Polar protein surfaces pose a chemical problem: water already satisfies their hydrogen bonds, and they offer little grease to bury. This site, on a DUF1842 domain-containing protein from Tenacibaculum, is mostly strands rich in threonine and asparagine, with scattered hydrophobic and charged side chains. The binder is a 63-residue miniprotein.

Target: MSTQTEITTNVQTMQGTLGSLVNLNGSYVNFNLIVDEETHQVHGTVRIHMNPPVEKPYVGNVKGTVYATGYGAFTKVITLEGAIPSNDAISTIVFPFNAHFALEANSKGLGGFNFRGKHYENLPVEVRS

Starting design: NKKKYTLKELFQILLENFPEQVEYVIEYGEDEGNKEKVKKLIKEIREAFIPIFKRIIEKAKSQ

Modelled complex:
Amino acid sequence: MSTQTEITTNVQTMQGTLGSLVNLNGSYVNFNLIVDEETHQVHGTVRIHMNPPVEKPYVGNVKGTVYATGYGAFTKVITLEGAIPSNDAISTIVFPFNAHFALEANSKGLGGFNFRGKHYENLPVEVRS
Amino acid sequence: NKKKYTLKELFQILLENFPEQVEYVIEYGEDEGNKEKVKKLIKEIREAFIPIFKRIIEKAKSQ
Repeated sequence: MSTQTEITTNVQTMQGTLGSLVNLNGSYVNFNLIVDEETHQVHGTVRIHMNPPVEKPYVGNVKGTVYATGYGAFTKVITLEGAIPSNDAISTIVFPFNAHFALEANSKGLGGFNFRGKHYENLPVEVRS
Repeated sequence: NKKKYTLKELFQILLENFPEQVEYVIEYGEDEGNKEKVKKLIKEIREAFIPIFKRIIEKAKSQ
């Protein structure tokens, strides 16, 4: 094989934040995703920061879907779900997590999530990479 | 839109999707109850990524 082989694919990374980093009273989610637009599958990890803050945020894996959309300025919609392990070392409980967000072409958008009986909606989304 | 990747860039995508988990392992790895949770998370995400990267590599071979 040559030293470099270029591969064309509809797979991309998506790293960003669901929720506002400047809202000290809000919960937010950092996400790191592999988005496969050919199969419409999404896989990745989330770090969930709940308010009131806990010393150790929750970390877990997610899977979901991506679809193109033409609703206003939004160009794609992503859904996520996962079973997130407790951040308490002695607990084996997992908590359901789900999220959704719609993105504009400039990688900003709106979304929400459910975690531990709390629902958050109309949160800003920002994708860095 | 389609993206072009080298094999090096595909491996870098894998590494970039673990950096927060690596930091979390450092913070939680000293705690025996969390070590198994972290090992399970790493195994699960690697297993989810492997078929994606295999398909991409197979497409490169058909060129």

Every structure and binding effect described here is computed, and none is measured.

## Round 1: N17V

N17V trades an amide in the binder's first helix for a branched hydrocarbon, and it scores below the starting design. Neither version has a reliably modelled pose, so contacts cannot explain why.

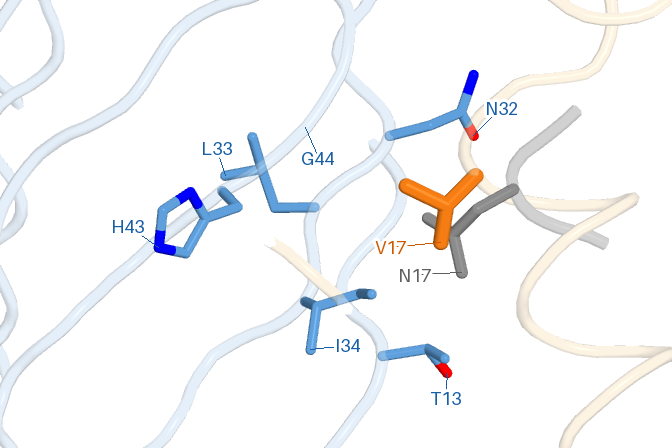
N17V near target Thr13, Asn32 and Ile34, with the old side chain gray, the new one orange and target residues blue. In every panel, a dashed line is a polar contact in that particular model; the description keeps to bonds found in a majority of the models.

## Round 2: Y28E

With Y28E, also in the first helix, predicted affinity falls. An aromatic ring gives way to a negative charge, but the binder's placement is uncertain either way.

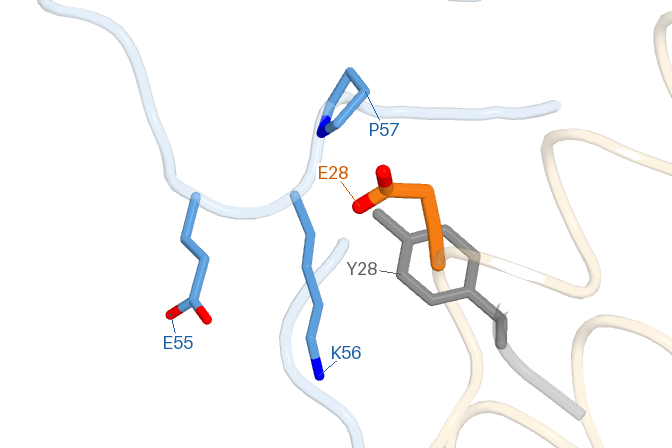
Y28E near target Glu55, Lys56 and Pro57, with the old binder overlaid on the new pose.

## Round 3: E16N

E16N is predicted to impair binding. It shortens a first-helix side chain and removes its charge. Asparagine suits helices less well than glutamate, which may matter, though no dependable pose emerges.

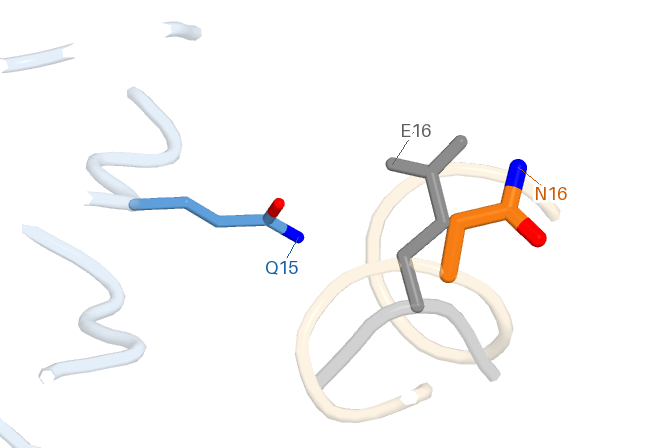
E16N beside target Gln15.

## Round 4: K37Y

In the second helix, K37Y scores below the starting design. Replacing a flexible, positive side chain with a ring leaves the docking unresolved.

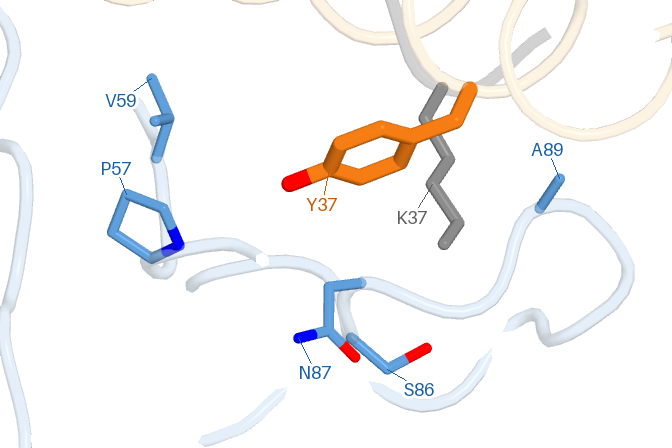
K37Y near target Val59, Ser86 and Asn87, with the old binder overlaid on the new pose.

## Round 5: E23Q

Predicted affinity drops with E23Q. This first-helix swap keeps the shape and removes the charge, but there are still no trustworthy contacts to interpret.

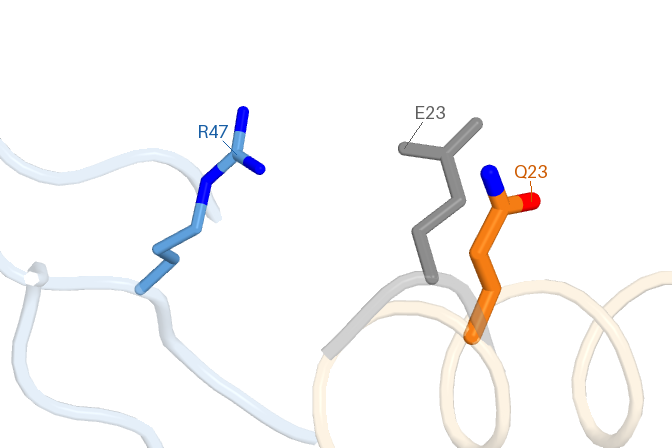
E23Q beside target Arg47.

## Round 6: K3F

K3F, in the binder's short opening strand, scores about level with the start. The added ring does not settle the pose, and the original sequence remains the best design so far.

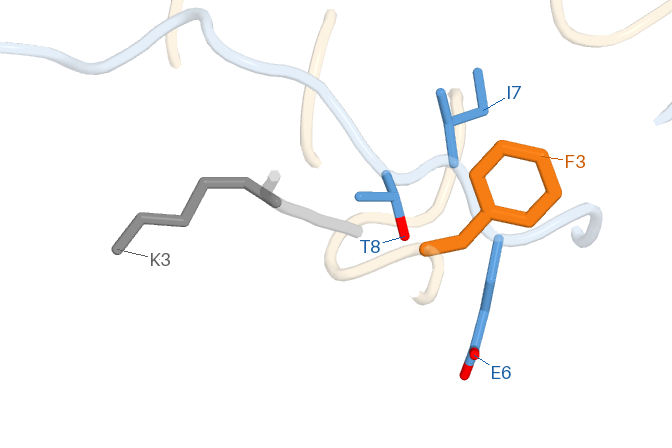
K3F near target Glu6, Ile7 and Thr8, with the old binder overlaid on the new pose.

## Round 7: K4T

One position along, K4T is predicted to improve binding. The complex now has a credible pose, in which binder Thr4 rests against target Glu6 and hydrogen-bonds to target Thr8. Threonine favors strands and carries a hydroxyl close to its backbone, so it plausibly helps this segment line up with the target's strand. The swap is kept.

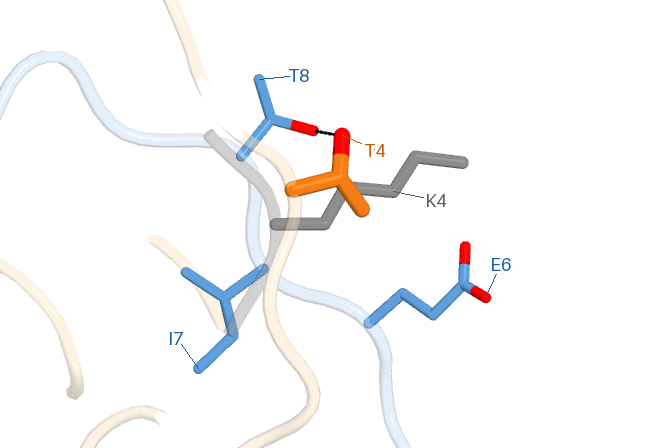
K4T beside target Glu6, Ile7 and Thr8.

## Round 8: A48K

A48K scores far below the best design so far. Binder Ala48, in the second helix, sits against target His43, and with lysine there the whole pose becomes uncertain. A long, charged side chain probably cannot fit where a methyl group does.

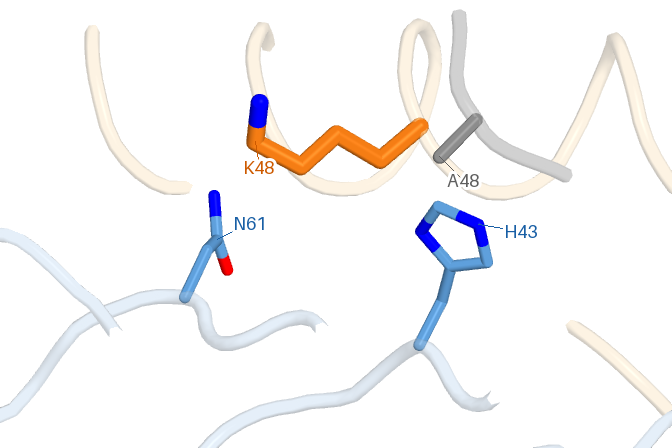
A48K near target His43 and Asn61.

## Round 9: I52V

Predicted affinity falls sharply with I52V. Binder Ile52, a helical turn further on, touches target Val11. Valine is just one carbon smaller, yet the model no longer places the binder reliably. Isoleucine's extra reach may be needed on this hydrophobic spot.

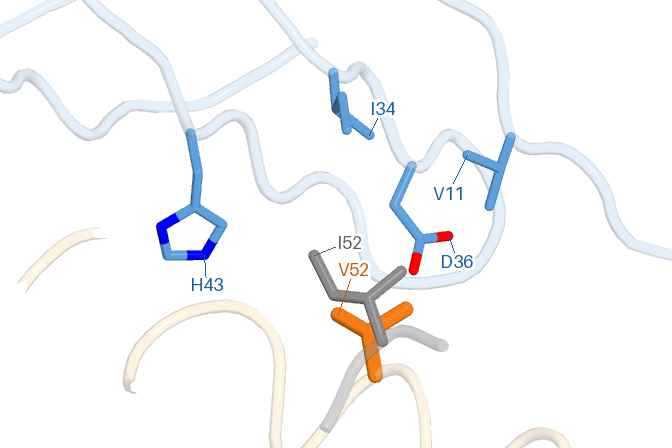
I52V near target Val11, Ile34, Asp36 and His43.

## Round 10: L41Q

L41Q leaves predicted affinity essentially unchanged. In the second helix, Leu41 lies against target Gly60, Asn61 and Pro85, with a backbone hydrogen bond to Asn61. Glutamine keeps both Asn61 interactions, loses the other two and hydrogen-bonds to the backbone of target Val59. Elsewhere, binder Ile45 meets target His43 and binder Ala60 meets target Met1. Gains and losses seem to cancel, and leucine stays.

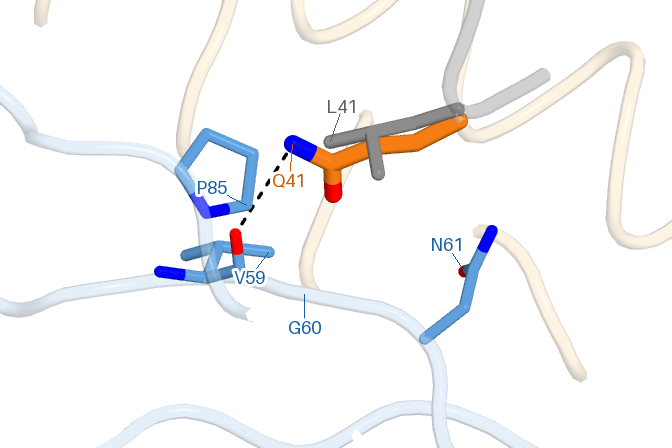
L41Q among target Val59, Gly60, Asn61 and Pro85.

## Round 11: N1S

At the binder's tip, N1S scores far above the best design so far. Asn1 makes a backbone hydrogen bond to target Gln12, whereas serine only grazes target Thr9, Asn10 and Glu37.

The likelier explanation lies further along. Binder Thr6 now contacts target Gln4, and binder Leu7 gains packing and a backbone-to-backbone hydrogen bond with target Thr3, although binder Leu41 loses its packing against target Asn61. The smaller residue may let the two chains' opening segments pair more fully. N1S is carried forward with K4T.

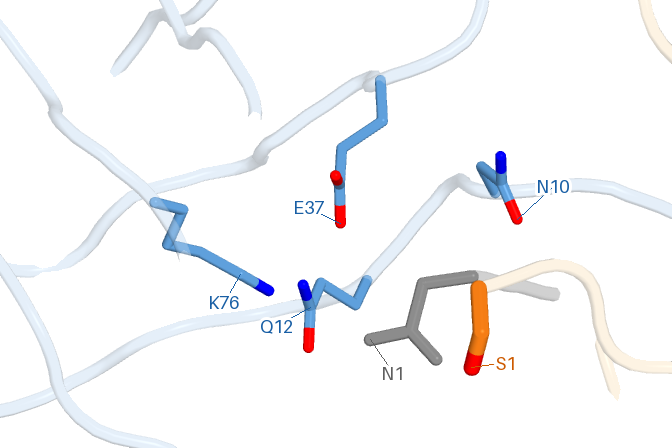
N1S near target Asn10, Gln12 and Glu37.

## Round 12: K59Y

K59Y, late in the second helix, is predicted to weaken binding. Lys59 does three jobs on the target: it leans on Ile7, hydrogen-bonds to the Thr8 backbone and forms a salt bridge with Glu38. Tyrosine manages only the first, suggesting that the charged tip matters. Binder Thr6, Lys8 and Ile52 also lose contacts, with target Gln4, Thr3 and Ile34 respectively.

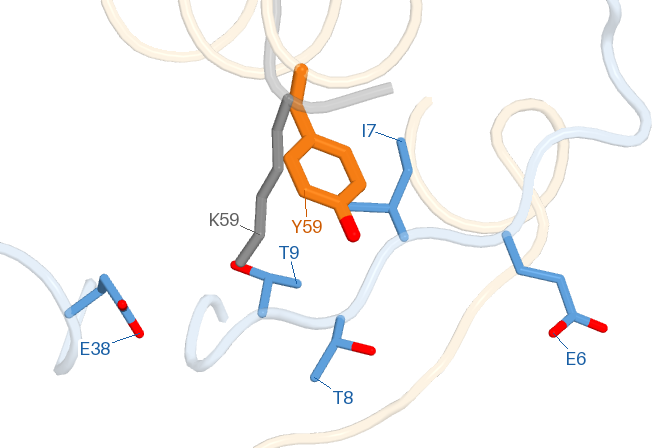
K59Y near target Ile7, Thr8 and Glu38.

## Round 13: A60V

Next door, A60V lowers predicted affinity. Binder Ala60 nestles against target Met1 and Ile7, while valine holds no lasting contact. Binder Leu7 also loses its hold on target Met1 and Thr3. The extra bulk may push the target's opening segment away.

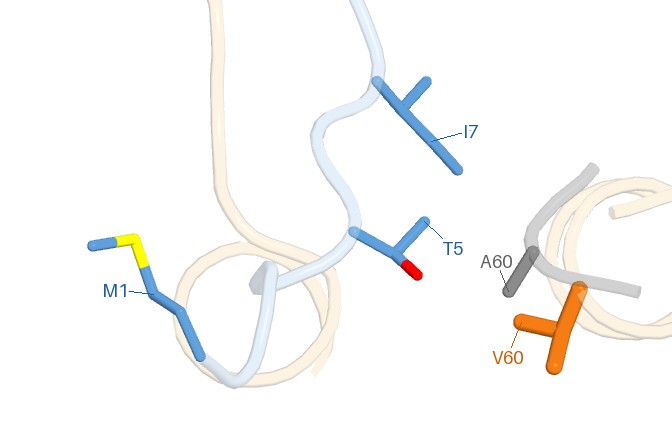
A60V near target Met1, Thr5 and Ile7.

## Round 14: Y24I

Y24I is predicted to impair binding severely. From the first helix, Tyr24 spreads across target Asn30, Phe31, Asn32, Thr45, Val46 and Arg47, with a backbone hydrogen bond to Arg47. Isoleucine reaches only target Val59. New contacts appear at binder Ser1, Ile13 and Leu41, but those of binder Thr6 and Leu7 with target Gln4 and Thr3 disappear. A broad ring apparently covers these neighboring strands as a compact, branched side chain cannot.

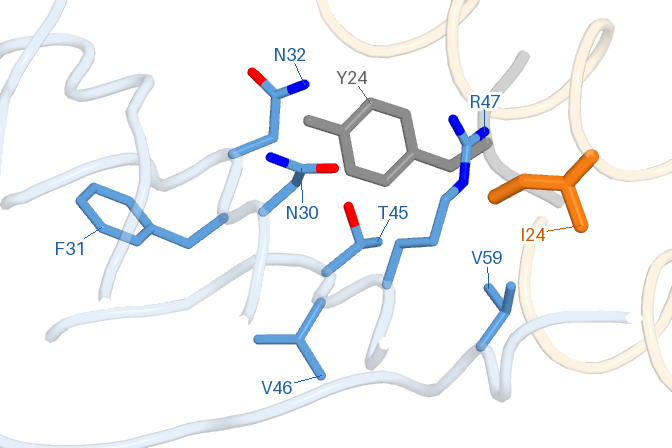
Y24I near target Asn30, Phe31, Asn32, Thr45, Val46, Arg47 and Val59.

## Round 15: L41I

L41I scores well below the best design so far, a large loss. The backbone hydrogen bond to target Asn61 survives, but packing moves from target Gly60 to Val59. In the first helix, binder Gln21 loses target Gly44 and Thr45, and binder Tyr24 also loses Thr45. Since glutamine is tolerated here, the trouble is probably shape: unlike leucine and glutamine, isoleucine branches right beside the backbone, which may shift how the helices sit.

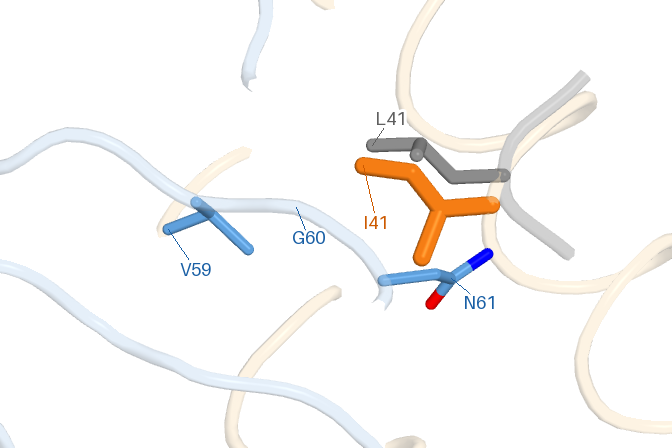
L41I beside target Val59, Gly60 and Asn61.

## Round 16: Y28F

Predicted affinity rises with Y28F. Both rings lie against target Val59 and Asn87, and removing the hydroxyl gives up a hydrogen bond to the backbone of target Ser86. The contacts alone do not explain the gain, though that bond may not repay the cost of stripping water from the hydroxyl. Together with Y28E, this suggests a preference for a nonpolar ring. The swap is kept.

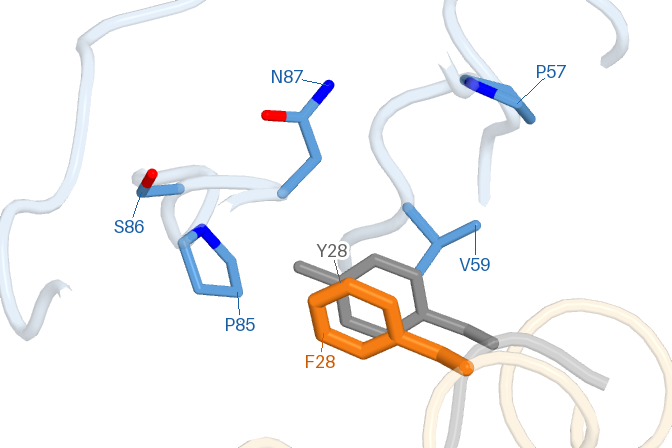
Y28F near target Val59, Ser86 and Asn87.

## Round 17: E27Q

E27Q brings a steep fall in predicted affinity. Binder Glu27, in the first helix, forms a salt bridge with target Arg47. Glutamine, nearly the same shape but neutral, keeps no steady contact, which points to the charge as the important feature.

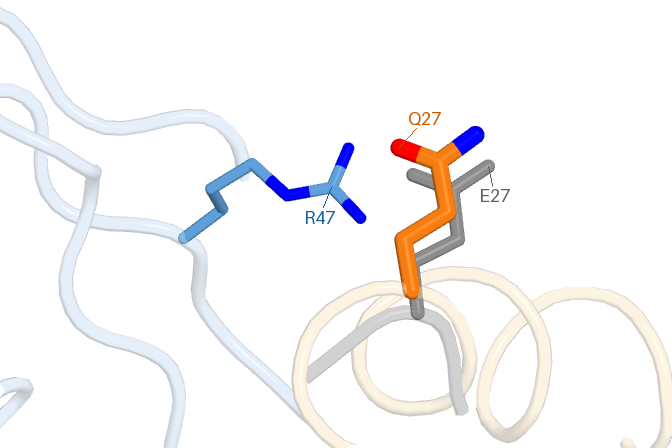
E27Q beside target Arg47.

## What this target wants

The best design overall carries K4T, N1S and Y28F. It scores far above the start and has a confidently predicted interface.

Final design: SKKTYTLKELFQILLENFPEQVEYVIEFGEDEGNKEKVKKLIKEIREAFIPIFKRIIEKAKSQ

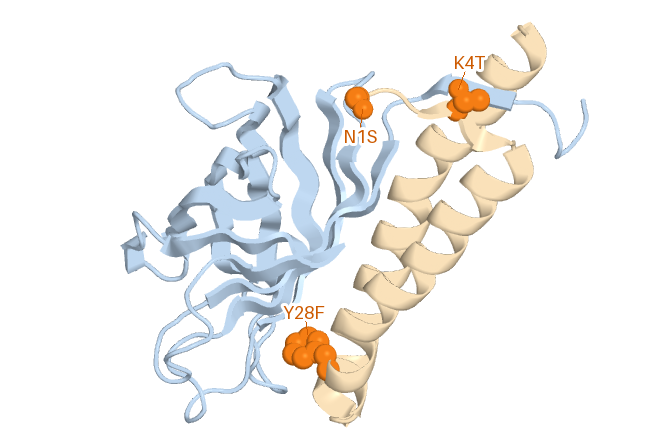
The whole final complex, with the target pale blue, the binder pale orange and side chains that differ from the start as orange spheres.

The predictions favor a binder that pairs backbone to backbone with the target's opening strand, here through binder Lys3, Tyr5, Leu7 and Lys8. Small hydroxyl-bearing residues at binder positions 1 and 4 appear to support that pairing.

On the first helix, they favor rings: tyrosine at 24 across the target's strands, and phenylalanine at 28 against target Val59 and Asn87. Charges do well where they meet a partner, as binder Glu27 does with target Arg47 and binder Lys59 with target Glu38. In the final model, binder Asn17, Gln21 and Lys37 add hydrogen bonds, and swaps at 17 and 37 scored lower, though before any pose was reliable.

On the second helix, fit seems to matter most, with alanine favored at 48 and 60, isoleucine at 52, and leucine or glutamine at 41. The predictions argue against enlarging those alanines, trimming Ile52, branching near the backbone at 41, removing either ring or neutralizing the paired charges.